The starting design is a 124-residue nanobody, and the modelling cannot say with confidence how it sits on its target, a carrier domain-containing protein from Streptomycetaceae.

Target sequence: MSAITIDATAEAKVRDILANSLDLDGEELTRTGLFVDEYGADSLCAIEMLSALEVAFGVTIEQDELENMVHFEAVLEVLSRAESR

Starting design: QVQLQESGGGLVQPGGSLRLSCAASGFDFYLYWMSWVRQAPEKGLEWVSTISPGGSITYYKDSVKGRFTVSRDNAKNTLYLQMNSLKPEDAAQYYCARGSAWGPVFSAEGLGLRGQGTQVTVSS

Folding the sequences together gives this model.
């Protein structure tokens, strides 16, 4: 079994992880709002998000996927193709 | 095919203004930090300005701050540089350059993808 299923529970878990990594103090995490422009994210934030998602879902995310993790919906797509460990 | 094409250069008097454009094609323009770099005769490439993927975060070389404004239109895949109060030291070949998705690059050496450039000449 190499891919995870992104259901409503998994989506909520992803949202919480991203909000924590982006240090959102009550700000809405929109599905397509760019992390850099909307929340001031940088490469350290992106690495943190990748690591937190790997731990939380037991998956491996290739580091070249960082350039694709630009907003919430794109993170869900990256996660949907990640391989379970 | 990935392409960047600069335009809008020309001859202007000191104190004058020019607006440069850079048309991007062949890649997802909106994902990337974009930069302007320039090269004067007998000088190396020099970083000028950088703008975030969404256009909300901008950086400028100190000597152009307050005179130049970088902007972008992601619907048109176009990067702009509004240059006001031009000085003789601003005369150069100007290039747009693609950066990365996650962080700005403040040196010309880190910016491999550039167009052919557009010439800005400032003389009285």
């Amino acid at each position: 079994m190499s891919a995870i299923t992104i259901d409503a529970t998994a989506e909520a878990k992803v949202r919480d992880i991203l909000a924590n990594s982006l240090d959102l103090d009550g700000e809405e995490l929109t599905r397509t709002g760019l992390f850099v422009d909307e929340y001031g994210a940088d490469s350290l934030c992106a690495i943190e998000m990748l690591s937190a998602l790997e731990v939380a879902f037991g998956v491996t995310i290739e580091q070249d996927e960082l350039e694709n993790m630009v907003h919430f919906e794109a993170v869900l797509e990256v996660l949907s193709r990640a391989e379970s460990r | 095919q990935v392409q960047l094409q600069e335009s809008g250069g020309g001859l202007v008097q000191p104190g004058g203004s020019l607006r440069l454009s850079c048309a991007a094609s062949g890649f997802d323009f909106y994902l990337y930090w974009m930069s302007w770099v320039r090269q004067a005769p007998e000088k190396g490439l020099e970083w000028v300005s950088t703008i975030s993927p969404g256009g909300s975060i901008t950086y400028y070389k100190d000597s152009v701050k307050g005179r130049f404004t970088v902007s972008r239109d992601n619907a048109k895949n176009t990067l702009y540089l509004q240059m006001n109060s031009l000085k003789p030291e601003d005369a150069a070949q100007y290039y747009c350059a693609r950066g990365s998705a996650w962080g700005p690059v403040f040196s010309a050496e880190g910016l491999g993808l550039r167009g052919q450039g557009t010439q800005v000449t400032v003389s009285s």

None of these binders was made or tested; the structures and the effects on binding are all predictions. Every substitution is in the binder, and residues are numbered sequentially along each chain, not by an antibody scheme.

Q: What happens on changing glycine 54 to proline, in the CDR2 loop?

A: The candidate ranks worse than the starting design. Proline restricts the backbone and has no amide hydrogen to donate, but neither version is placed reliably enough to tie the loss to a contact.

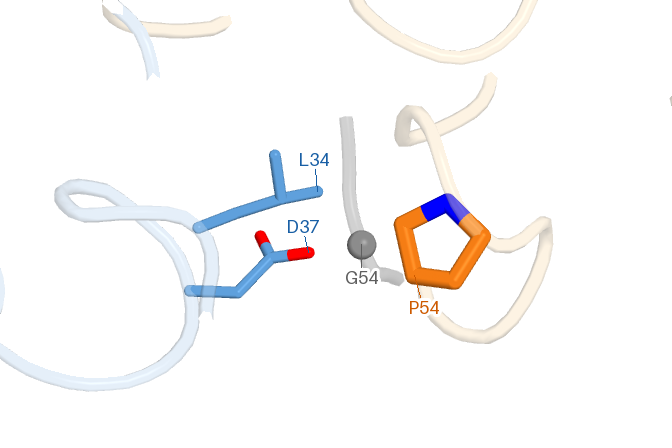
Glycine 54 to proline, with the old residue in gray, the new one in orange, and target Leu34 and Asp37 in blue. Throughout, dashed lines are the polar contacts of just the one model drawn; only those that persist from model to model count as bonds in the text.

Q: How does serine 56 to aspartate, in the same loop, fare?

A: Predicted affinity is lower. A neutral hydroxyl gives way to a negative charge, though with the binding position uncertain before and after, the cause remains open.

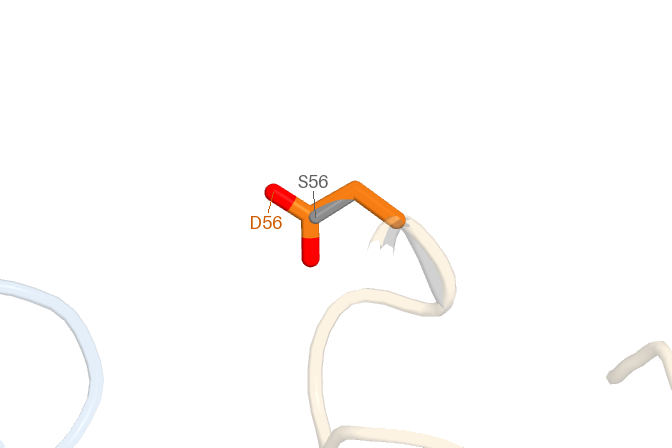
Serine 56 to aspartate, with the binders superimposed and no target residue near enough to draw.

Q: In CDR3, what is the effect of tryptophan 102 to phenylalanine?

A: The substitution is computed to be unfavorable. Phenylalanine is still aromatic, but it is smaller and lacks the ring NH. Either difference could matter, and neither design has dependable contacts to consult.

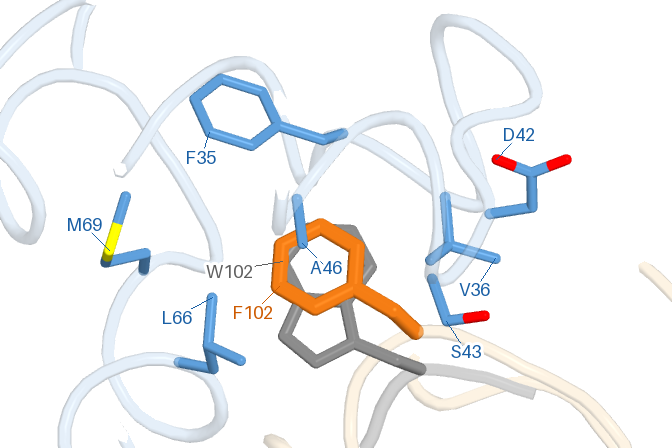
Tryptophan 102 to phenylalanine, among target residues including Phe35, Val36, Leu66 and Met69.

Q: And next door, alanine 101 to tyrosine?

A: This is expected to reduce affinity. A large ring may be hard to fit where a methyl group was, but that is conjecture, since neither binder settles on the target.

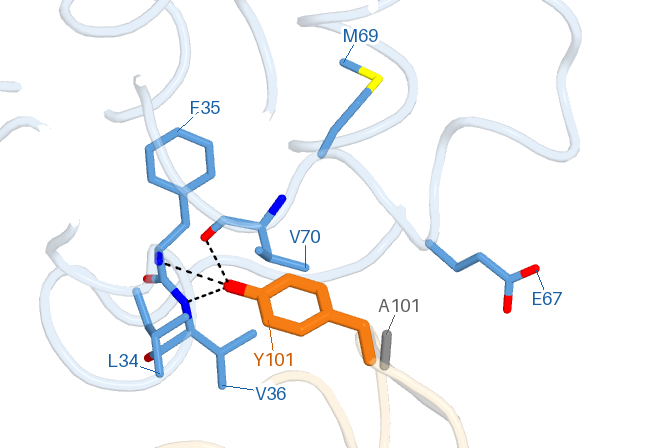
Alanine 101 to tyrosine, with target residues including Val36, Glu67, Met69 and Val70.

Q: Back in CDR2, what does glycine 54 to histidine do?

A: It ranks worse, and the placement stays uncertain. Histidine and proline have little in common, so their shared result suggests that this position needs the small size or flexibility of glycine.

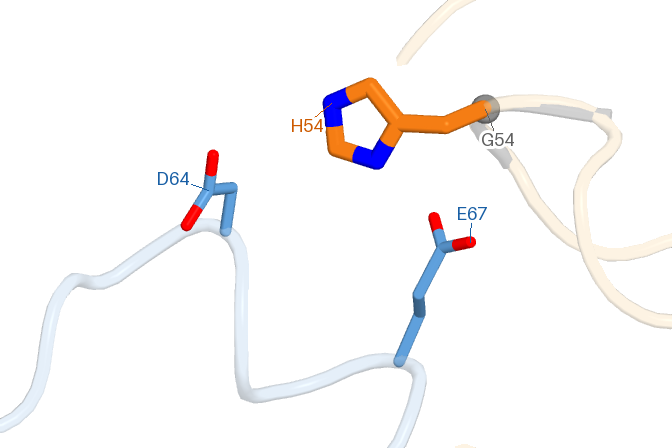
Glycine 54 to histidine, with the binders superimposed and target Asp64 and Glu67 drawn.

Q: How does serine 52 to threonine, also in CDR2, compare?

A: Its predicted affinity is lower than that of the starting design. Threonine keeps the hydroxyl and adds a methyl group that might crowd its neighbors, though neither modelled complex is firm enough to show this.

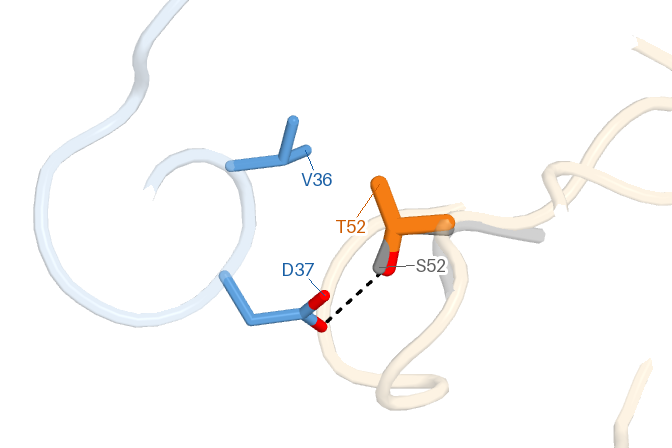
Serine 52 to threonine, beside target Val36 and Asp37.

Q: What follows from valine 105 to threonine, in CDR3?

A: The candidate ranks better and becomes the best design so far, so Thr105 is carried forward. The binder now takes a well-defined position on the target, yet Thr105 makes no consistent contact there, and contacts do not explain the gain. Exchanging a methyl group for a hydroxyl may act indirectly, through the shape of the loop.

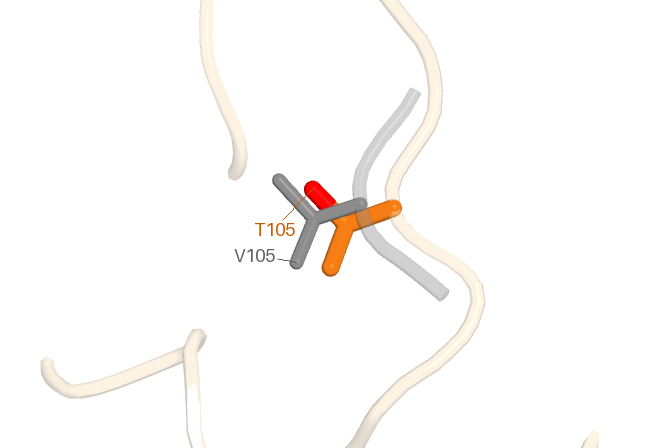
Valine 105 to threonine, with no target residue near enough to draw.

Q: With Thr105 in place, what about tryptophan 102 to arginine?

A: Predicted affinity is far lower. In the best design so far, binder Trp102 nestles against target Phe35, Val36, Ala41, Asp42, Ser43, Ala46, Met69 and Val70, and hydrogen bonds to the backbone of target Leu66. With arginine, the binder loses its clear placement. This largely nonpolar site probably suits a broad ring with a hydrogen bond donor, a combination that neither arginine nor phenylalanine supplies.

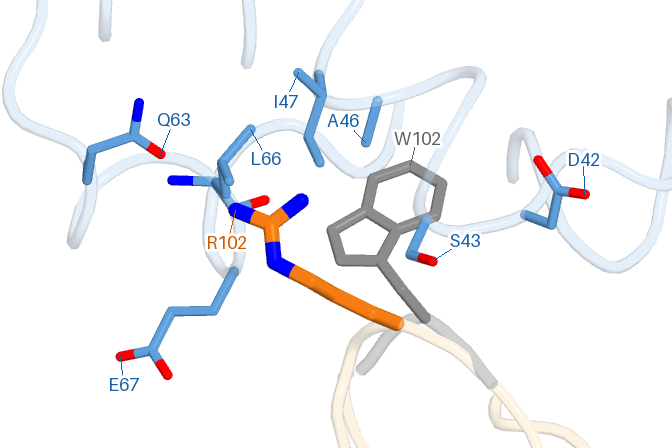
Tryptophan 102 to arginine, with the binders superimposed near target residues including Asp42, Ser43, Ala46 and Leu66.

Q: What comes of changing serine 56 to glycine?

A: The candidate ranks far worse. Binder Ser56 rests against target Asp37 and hydrogen bonds to it through both backbone and side chain, whereas the glycine variant cannot be positioned reliably. Losing the hydroxyl likely removes a bond and loosens the loop. The earlier aspartate fits this reading, since it would bring a like charge to Asp37.

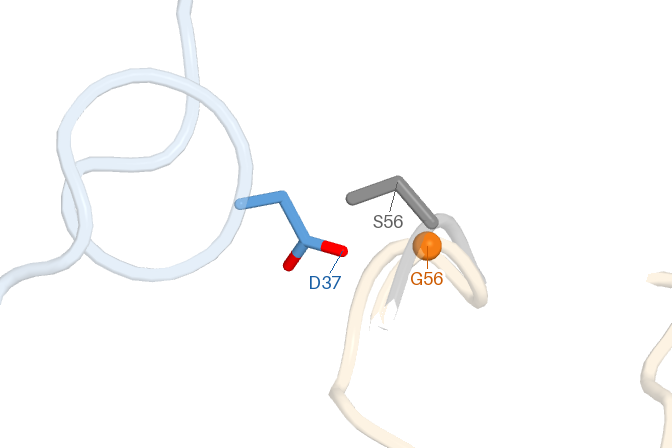
Serine 56 to glycine, beside target Asp37.

Q: How does the design respond to glycine 55 to glutamate, in CDR2?

A: The change is computed to be strongly unfavorable. The backbone of binder Gly55 hydrogen bonds to target Asp37, and with glutamate no trustworthy arrangement emerges. The two carboxylates may repel each other, or the turn may need a backbone shape that favors glycine.

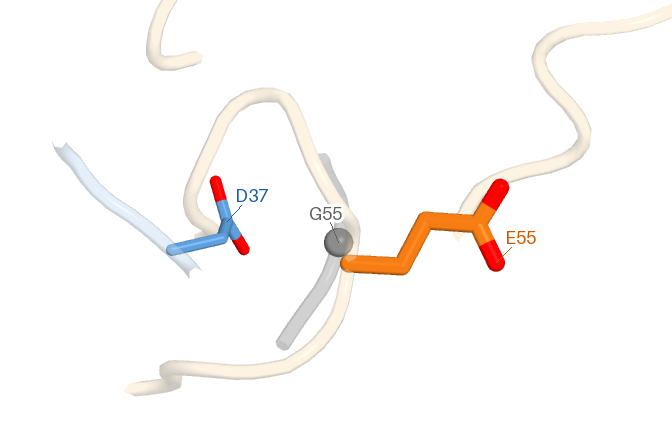
Glycine 55 to glutamate, shown with target Asp37.

Q: Further along CDR2, what does isoleucine 57 to arginine bring?

A: It is expected to reduce affinity. Binder Ile57 only grazes target Val36 and Asp37, yet the placement becomes doubtful with arginine. Such light contacts hardly explain the loss; perhaps isoleucine helps support the loop. A positive charge near an acidic target residue does not guarantee a useful salt bridge.

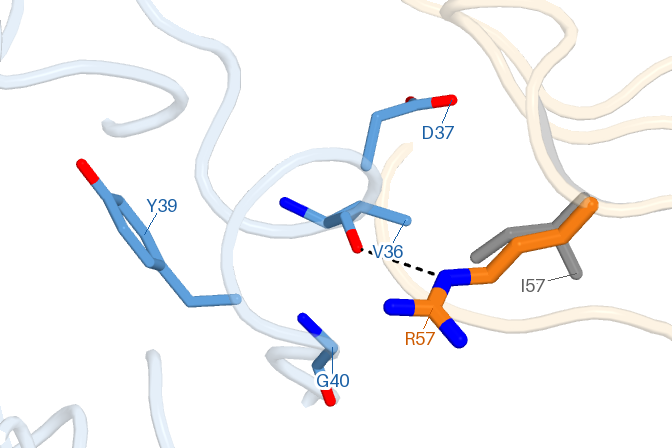
Isoleucine 57 to arginine, with target Val36, Asp37, Tyr39 and Gly40.

Q: Where does serine 52 to glycine rank?

A: It ranks far worse than the best design so far. The hydroxyl of binder Ser52 hydrogen bonds to target Asp37. Glycine has no such group, and the complex becomes ill-defined, which suggests that this bond helps anchor CDR2.

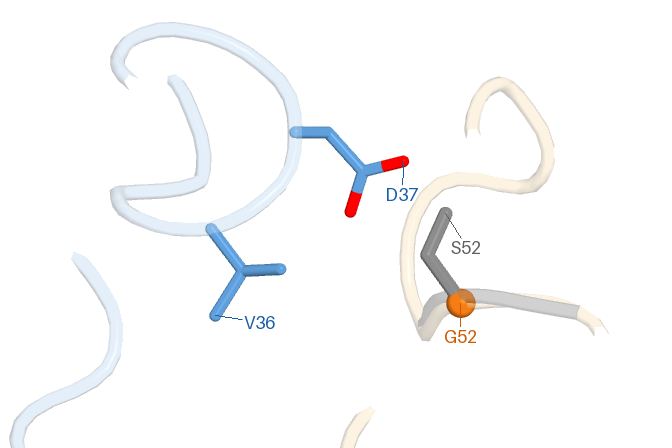
Serine 52 to glycine, with the binders superimposed beside target Val36 and Asp37.

Q: What is the result of glycine 54 to tyrosine?

A: Predicted affinity is much lower. Binder Gly54 offers a backbone hydrogen bond to target Asp37, while the tyrosine variant finds no convincing fit. As with proline and histidine, a side chain here probably disturbs the turn that cradles the aspartate.

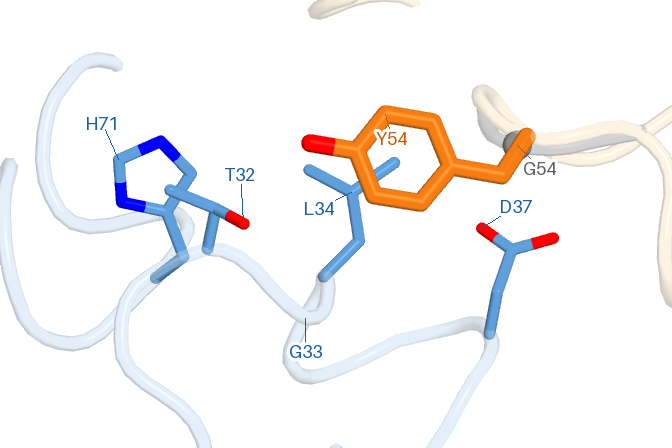
Glycine 54 to tyrosine, with the binders superimposed near target residues including Leu34, Asp37 and His71.

Q: And serine 52 to arginine?

A: This is expected to reduce affinity sharply. The serine's hydrogen bond to target Asp37 is gone, and no reliable binding position remains. Arginine can pair with aspartate in principle, but is probably too long for this spot. Together with threonine and glycine, it points to a need for a hydroxyl on a very small side chain.

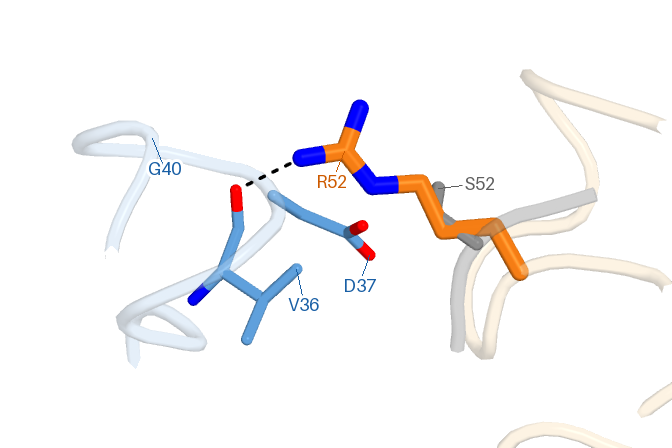
Serine 52 to arginine, with target Val36, Asp37 and Gly40.

Q: In CDR3, what happens with glycine 103 to glutamate?

A: The candidate ranks far better and is now the best design so far, carrying Glu103 along with Thr105. Binder Gly103 has no lasting contact with the target. Glu103 lies against target Ser43 and hydrogen bonds to both its side chain and its backbone. It also comes close to the like charge of target Asp42, but the new bonds appear to outweigh any repulsion. A carboxylate is well suited to accepting hydrogen bonds from a hydroxyl and a backbone NH where a helix begins.

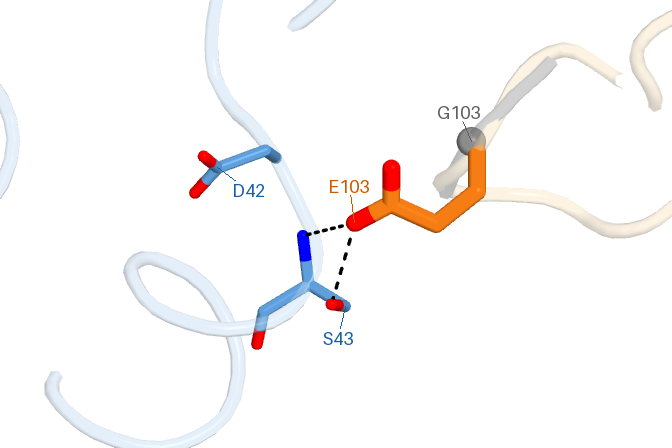
Glycine 103 to glutamate, beside target Asp42 and Ser43.

Q: In CDR1, what is the effect of leucine 31 to isoleucine?

A: Predicted affinity is higher, and Ile31 is kept. Both side chains sit against target Val70, so the contacts alone do not account for the difference. Isoleucine branches closer to the backbone and may fit this nonpolar surface more snugly.

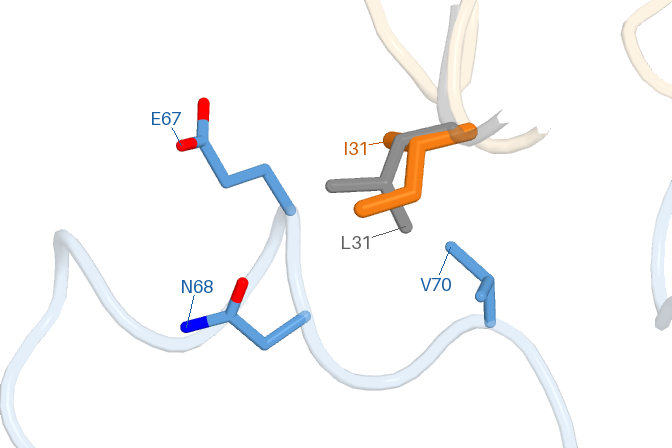
Leucine 31 to isoleucine, with target Glu67, Asn68 and Val70.

The best design overall combines valine 105 to threonine, glycine 103 to glutamate and leucine 31 to isoleucine. It ranks far better than the starting design, and its interface is predicted with confidence.

Final design: QVQLQESGGGLVQPGGSLRLSCAASGFDFYIYWMSWVRQAPEKGLEWVSTISPGGSITYYKDSVKGRFTVSRDNAKNTLYLQMNSLKPEDAAQYYCARGSAWEPTFSAEGLGLRGQGTQVTVSS

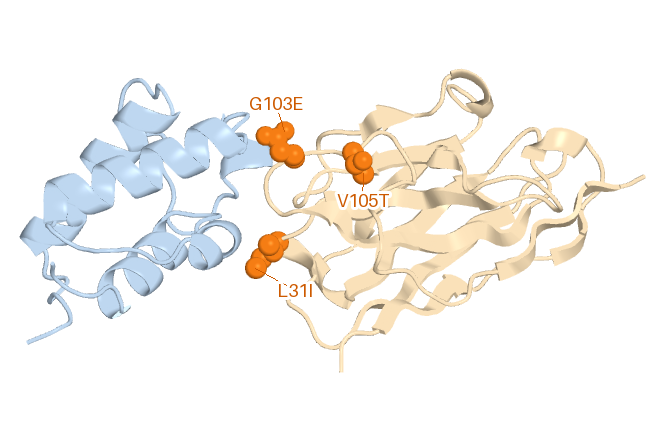
The whole final complex, with the target in pale blue, the binder in pale orange, and the side chains that differ from the start as orange spheres.

Against this target, the predictions favor a compact CDR2 that surrounds target Asp37 with neutral hydrogen bond donors: serines at binder positions 52 and 56, and glycine backbones at 54 and 55. Adding bulk or charge here, or removing either hydroxyl, is computed to be unfavorable, as is arginine at 57.

In CDR3, they favor tryptophan at 102 over phenylalanine or arginine, filling the mostly nonpolar site around target Phe35, Val36, Met49 and Met69, and glutamate at 103 to engage target Ser43. Alanine is preferred to tyrosine at binder position 101, and threonine to valine at 105, although 105 has no steady partner on the target.

In CDR1, they favor isoleucine at 31 against target Val70. The modelled interface also has binder Tyr30 against target Leu34, binder Tyr32 hydrogen bonded to target Glu67, and binder Trp33, along with Pro53 of CDR2, against target Val36, though these positions were not varied. Across the site, the predictions favor side chains that match the local shape and hydrogen bonding, and give no support to adding arginine simply because the target is acidic.